The target is a UPF0033 domain-containing protein from Pseudomonadota, and the sequence used here may represent only one domain of it. The site lies across several short strands and their adjoining loops, with helices at its edge. The binder is a 126-residue nanobody. All structures and binding effects described here are computed, and none has been measured.

Target sequence: MSALTEELDLTLYGCPMHYIKAREAIKNIALEQDIKLLVNTGNAVTEMLNSLRQDGQHCEITTEDVLTTTILVRRKR

Starting nanobody: QVQLQESGGGLVQAGGSLRLSCAASERTDIISAMGWFRQGPGKEREFAAAIIWSDDSTYYADSVKGRFTISRDNDKNTVYLQMNSLKPDDTAVYYCAARKGTPGRKVRRIPLDYYWGQGTQVTVSS

Numbering runs sequentially along each chain, not by an antibody scheme, and every substitution is in the nanobody. On the target, the strand E7, L8 and D9 leads into a loop carrying T11, L12, Y13 and G14. The site also includes the strand residues L38, N40 and T68 and a loop bearing D65, V66 and L67. In the starting model, the nanobody's CDR1 meets target T11 and L12, CDR2 meets Y13, N40 and L67, and CDR3 runs along the acidic strand and reaches L38 and L67. The starting design is the first running best, and each candidate is made from the running best and compared with it.

The first candidate combines I31L in CDR1, I52H in CDR2 and R99H in CDR3, and its predicted affinity decreases. Binder R99 donates hydrogen bonds to target N40, T68 and the L67 backbone, whereas the shorter histidine only rests against T11 and T68. H52 keeps the contact with target N40, and L31 has no lasting partner. The lost hydrogen bonds are a plausible cause, although the three substitutions cannot be separated.

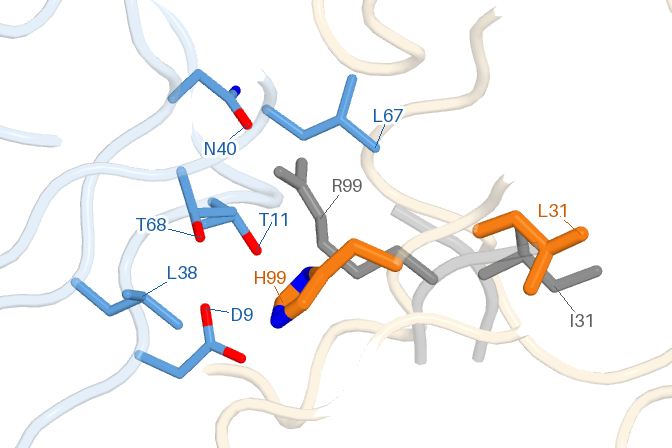
R99H and I31L with target D9, T11, N40, L67 and T68; in the close-ups, old side chains are gray, new ones orange and target residues blue. Dashes in these pictures mark polar contacts in a single prediction; a bond that most other predictions lack is treated as absent in the text.

With S32R in CDR1 and I52L and S54E in CDR2, the nanobody is predicted to bind far more weakly. No reliable complex emerges, so only the old contacts offer clues. Binder S32 hydrogen-bonds to target T11, I52 lies against N40, and S54 against Y13. Long, charged side chains may fit poorly where two small serines approach this uncharged loop.

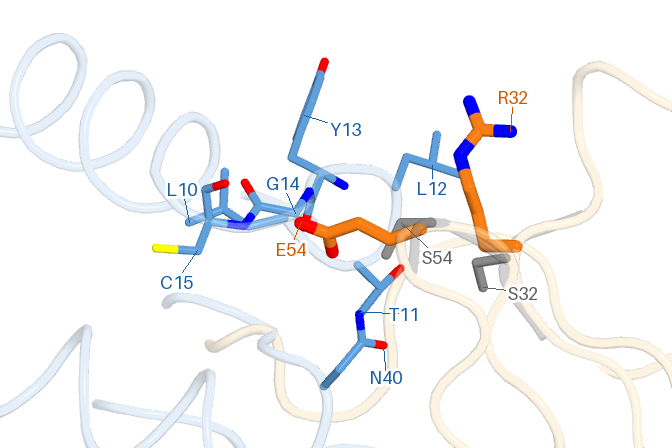
S54E and S32R, laid onto the earlier pose, near target T11, L12, Y13 and N40.

I30Q in CDR1, together with R99Y and R105F in CDR3, is strongly disfavored by the calculation, which cannot place the binder with confidence. Binder I30 and R105 have little or no contact to lose. R99 is the likelier source of trouble, since a rigid, neutral tyrosine cannot reproduce the spread of hydrogen bonds that arginine offers.

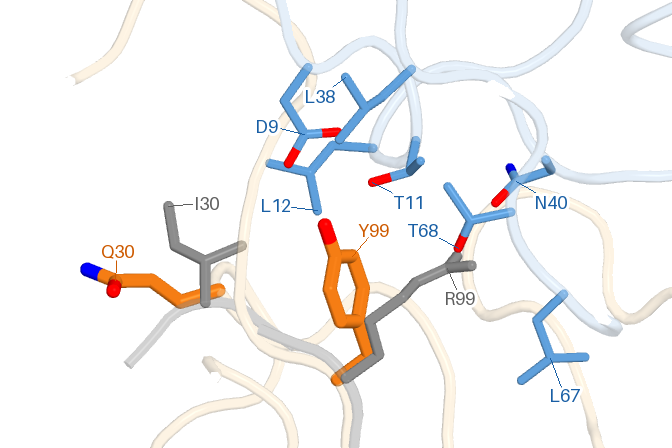
R99Y and I30Q, superimposed on the earlier pose, with target D9, T11, L12, N40, L67 and T68.

The pair I52N and G101R is expected to reduce affinity sharply, and the binding orientation becomes uncertain. Asparagine replaces the nonpolar CDR2 side chain that covers target N40. In CDR3, G101 skims target D9, T11 and L12, where there may be too little room for arginine.

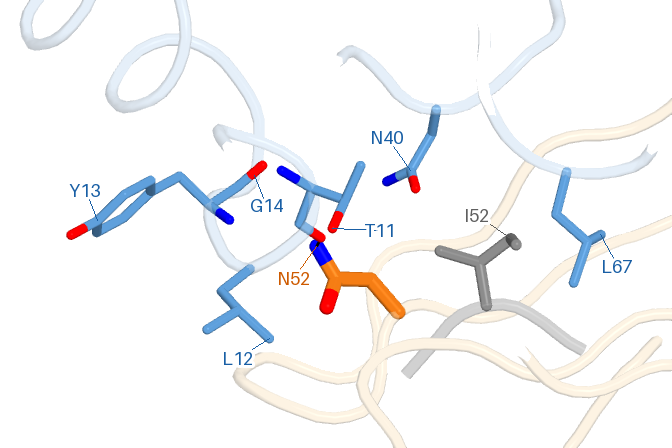
I52N beside target N40, T11, Y13 and L67.

S32A in CDR1 and V107S in CDR3 give a candidate that is predicted to bind more tightly. A32 stays against target T11 without the serine's hydrogen bond. S107 loses the backbone pairing that V107 makes with target E7 and only brushes L4 and E6. Elsewhere, binder R99 gives up its hydrogen bonds to target N40 and L67 and forms a salt bridge with D9, while R105 moves against E6. The gain may come from this rearrangement, which brings arginines to acidic residues. Both substitutions are carried forward in the new running best.

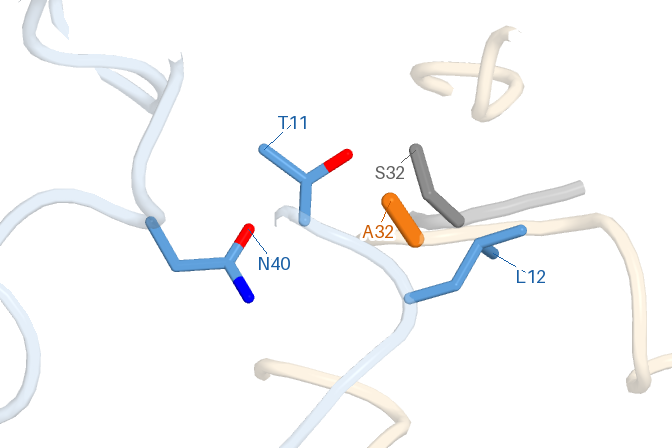
S32A with target T11, L12 and N40.

When T102H and I110D are introduced into CDR3, predicted affinity decreases. H102 preserves the backbone hydrogen bond to target D9. Binder I110, however, lies across target E7, L8, D9 and L38 and bonds to E7 through its backbone, and aspartate holds none of these contacts. A carboxylate is probably a poor match for a patch that is both hydrophobic and acidic.

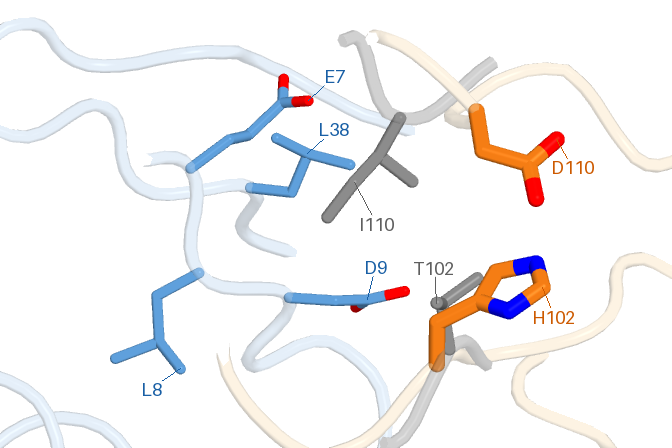
I110D and T102H with target E7, L8, D9 and L38.

A32V, S54H and G104R, one in each CDR, are predicted to weaken binding greatly, leaving no dependable model of the complex. Each adds bulk: at target T11 for position 32, at Y13 for position 54, and along E7 to D9 for position 104. Crowding is a reasonable guess, but its location is unresolved.

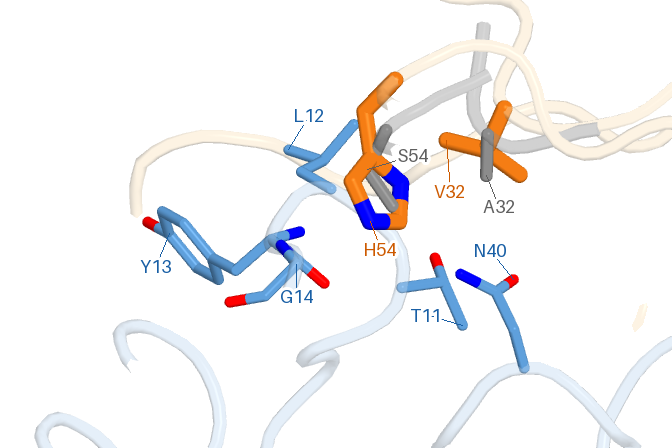
S54H and A32V near target T11, L12, Y13 and G14.

The calculation also weighs G101L, G104H and R108N, all in CDR3, and strongly disfavors them. The binder has no convincing placement. All three original residues only graze the target, so their contacts do not explain the result. Glycine permits backbone angles that other residues resist, and replacing two glycines may distort the loop.

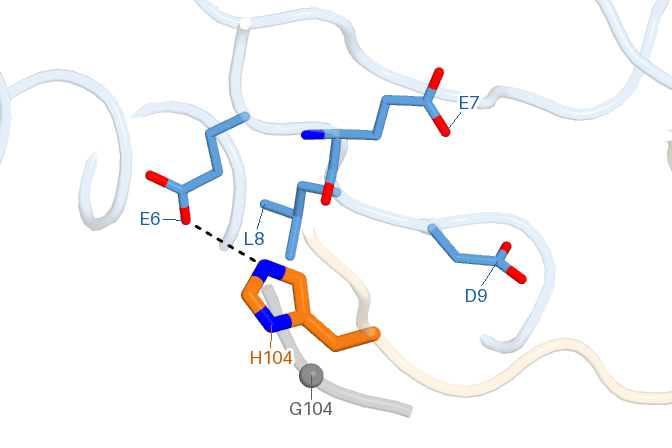
G104H alongside target E6, E7, L8 and D9.

A candidate carrying I31L and A33T in CDR1 and T102S in CDR3 is predicted to bind more weakly. T33 gains a hydrogen bond to target N40 and closer contact with L67, S102 retains the interaction with D9, and L31 remains peripheral. Binder S54 loses its contact with target Y13, but the contacts give no clear explanation. An added hydrogen bond does not guarantee a better prediction.

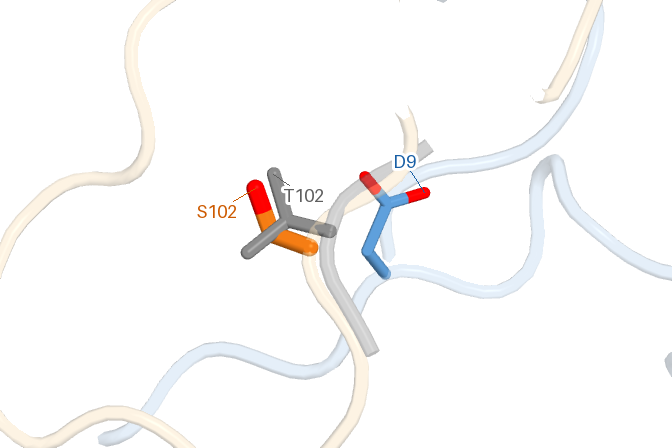
T102S next to target D9.

For the CDR3 substitutions T102I, R105E and I110R, predicted affinity falls steeply and no trustworthy pose is found. In the running best, binder R105 forms a salt bridge with target E6 and a hydrogen bond to the A25 backbone, so glutamate would put like charges together. Arginine at 110 also removes the branched hydrocarbon that rests on target L8 and L38. Either change could dominate, and the effect of I102 beside target D9 is unknown.

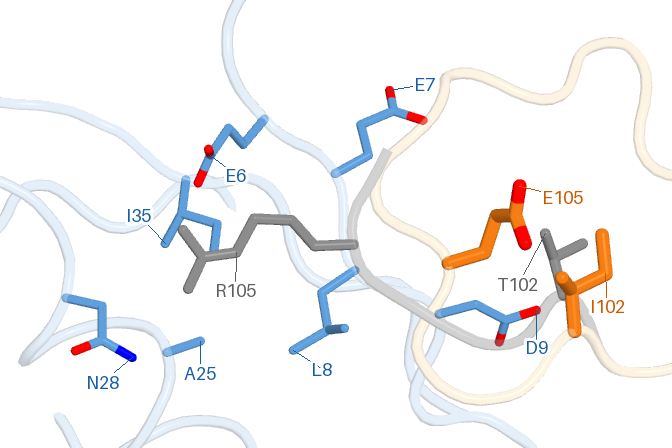
R105E and T102I with target E6, E7, D9 and A25.

R99H and Y114N, at opposite ends of CDR3, are expected to reduce affinity greatly. The complex is too uncertain to yield new contacts. Histidine, mostly neutral, is unlikely to sustain the R99 salt bridge with target D9. Asparagine lacks the ring and reach with which binder Y114 covers and hydrogen-bonds to target D65 and L67.

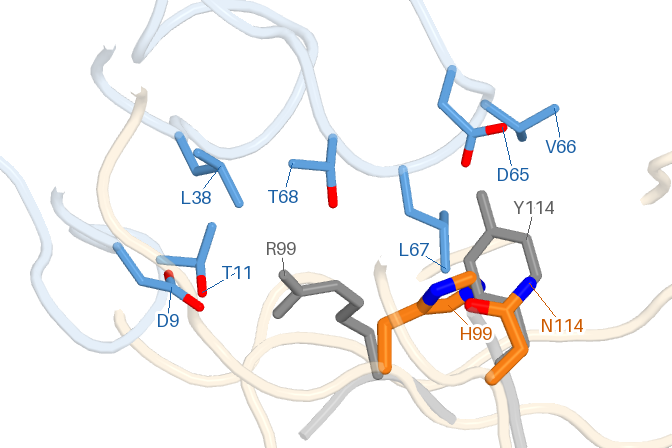
R99H and Y114N, overlaid on the earlier pose, with target D9, D65, L67 and T68.

D29N in CDR1, S54R in CDR2 and R108H in CDR3 leave predicted affinity essentially unchanged. R54 touches target L12 as well as Y13, while positions 29 and 108 stay at the fringe. Position 54 can therefore accommodate a long, flexible side chain in this combination. The running best stands.

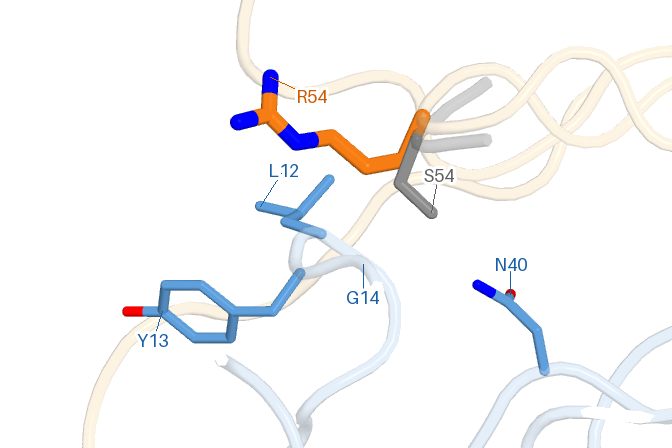
S54R with target L12, Y13 and G14.

With A50T in CDR2 and G104F in CDR3, predicted affinity decreases markedly. Threonine loosens the contact that A50 makes with target L67, and the phenylalanine finds no steady partner. Binder R105 loses its salt bridge with target E6, although K106 forms one instead. The pattern suggests a shifted CDR3 loop whose new contacts do not make up for the old.

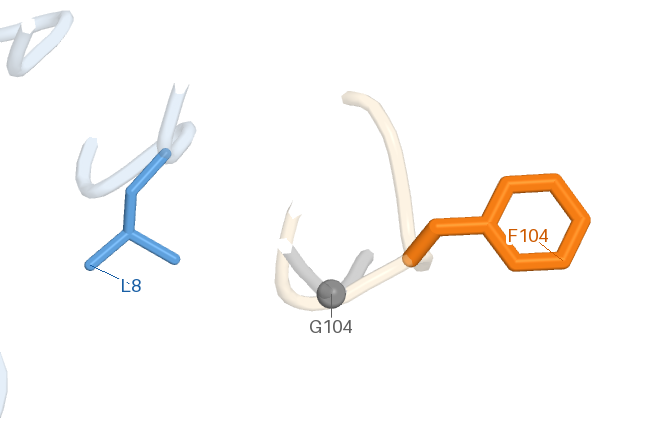
G104F near target L8.

S54L, R105Y and L112V together are predicted to bind much more weakly, with no well-defined complex. In CDR3, tyrosine removes the charge that pairs with target E6, and valine shortens the side chain that reaches L38 and T68. These losses could account for the result, leaving the effect of leucine beside target Y13 undetermined.

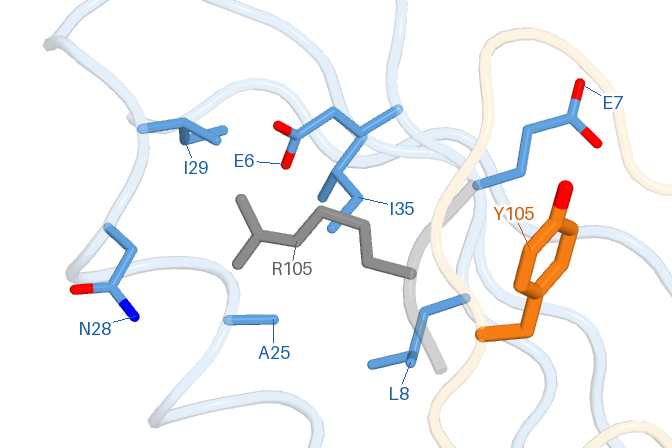
R105Y among target E6, E7, A25 and I29.

The CDR3 pair K100Y and Y114H is disfavored by the calculation. H114 keeps the hydrogen bond to target D65 but loses the contacts with L67, which suggests that tyrosine offers more than a polar tip. Y100 does not engage the target, where lysine lightly touches D9. The salt bridge with target E6 again passes from binder R105 to K106.

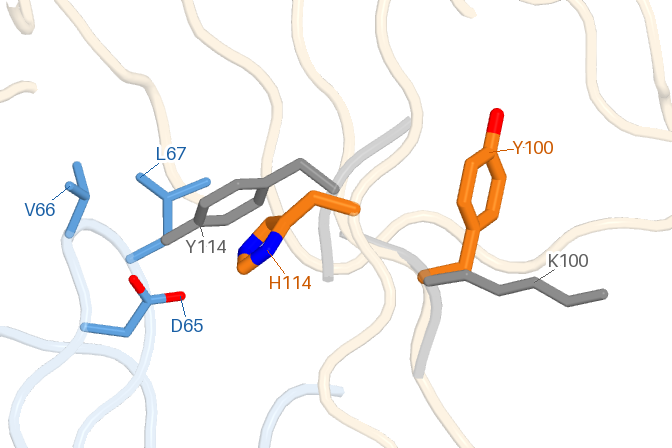
Y114H and K100Y with target D65, V66 and L67.

Combining I31L in CDR1 with L112P in CDR3 is expected to reduce affinity. L31 merely brushes target L12, as isoleucine does. Proline loses the leucine's contacts with target L38 and T68, and binder R109 slips from E7. Lost hydrophobic contact and a constrained backbone are likely contributors, though I31L cannot be excluded.

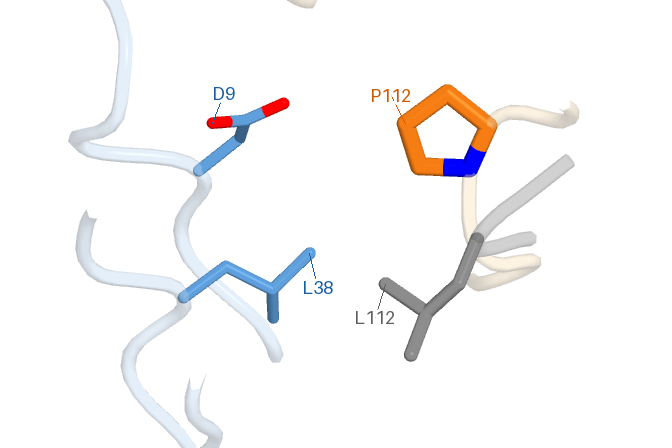
L112P near target D9 and L38, with the old binder laid onto the new pose.

With S54V in CDR2 and T102S in CDR3, predicted affinity increases. Serine at 54 touches target Y13, whereas valine fits against L12, Y13 and G14. S102 keeps the backbone hydrogen bond to target D9 but lies less closely against it. The compact, nonpolar valine is the more plausible source of the gain, although it is not tested alone. This candidate becomes the running best.

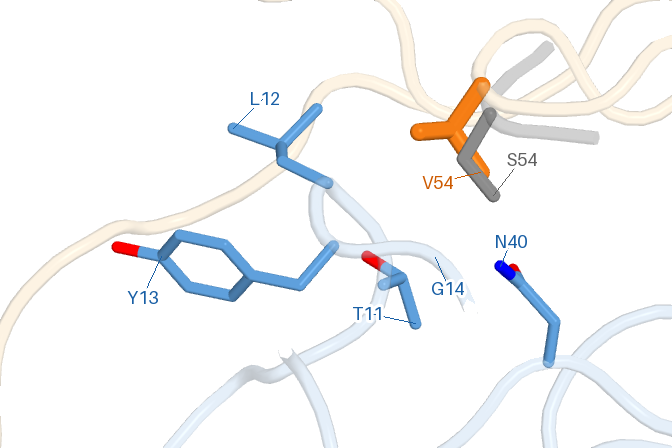
S54V with target L12, Y13 and G14.

I30L in CDR1, with G101A and S102T in CDR3, is expected to enhance affinity. The methyl group of A101 turns a glancing approach to target L12 into direct contact, apparently filling a small space. L30 stays marginal, and the restored T102 keeps the backbone hydrogen bond to target D9. All three substitutions are carried forward.

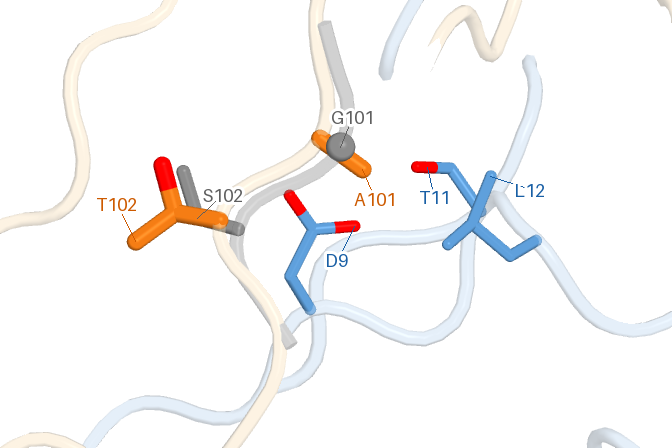
G101A and S102T with target D9, T11 and L12.

This last candidate is the overall best. It differs from the start by I30L, S32A, S54V, G101A and V107S and is predicted to bind far more tightly, with moderate confidence in the modelled interface.

Final nanobody: QVQLQESGGGLVQAGGSLRLSCAASERTDLIAAMGWFRQGPGKEREFAAAIIWVDDSTYYADSVKGRFTISRDNDKNTVYLQMNSLKPDDTAVYYCAARKATPGRKSRRIPLDYYWGQGTQVTVSS

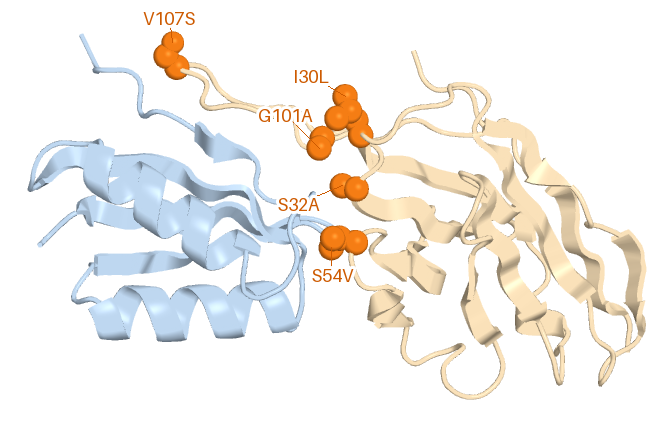
The whole final complex, with the target pale blue, the binder pale orange and side chains that differ from the start as orange spheres.

The predictions favor a binder that meets the target's acidic strand with both positive charge and backbone hydrogen bonds. Binder R99 pairs with target D9 and R105 with E6, while the backbones of T102, K106 and I110 bond to D9 or E7. Aliphatic side chains at binder 110 and 112 cover target L8 and L38. Binder Y114 supplies a hydrogen bond to target D65 and a ring against L67, with A50 and framework F47 meeting L67 and V66. Binder I52 rests on target N40, and framework-adjacent Y59 bonds to the T41 backbone. Against the target loop from T11 to G14, the favored designs use compact nonpolar residues: alanine at 32 and 101, and valine at 54.

Because the substitutions come in groups, the cautions are inferences. The predictions argue against residues larger than alanine at binder 32 and 101, bulky replacements for G104, and loss of arginine at 99 or 105. They also disfavor charge at 110, shorter side chains at 112, and replacement of I52 or Y114.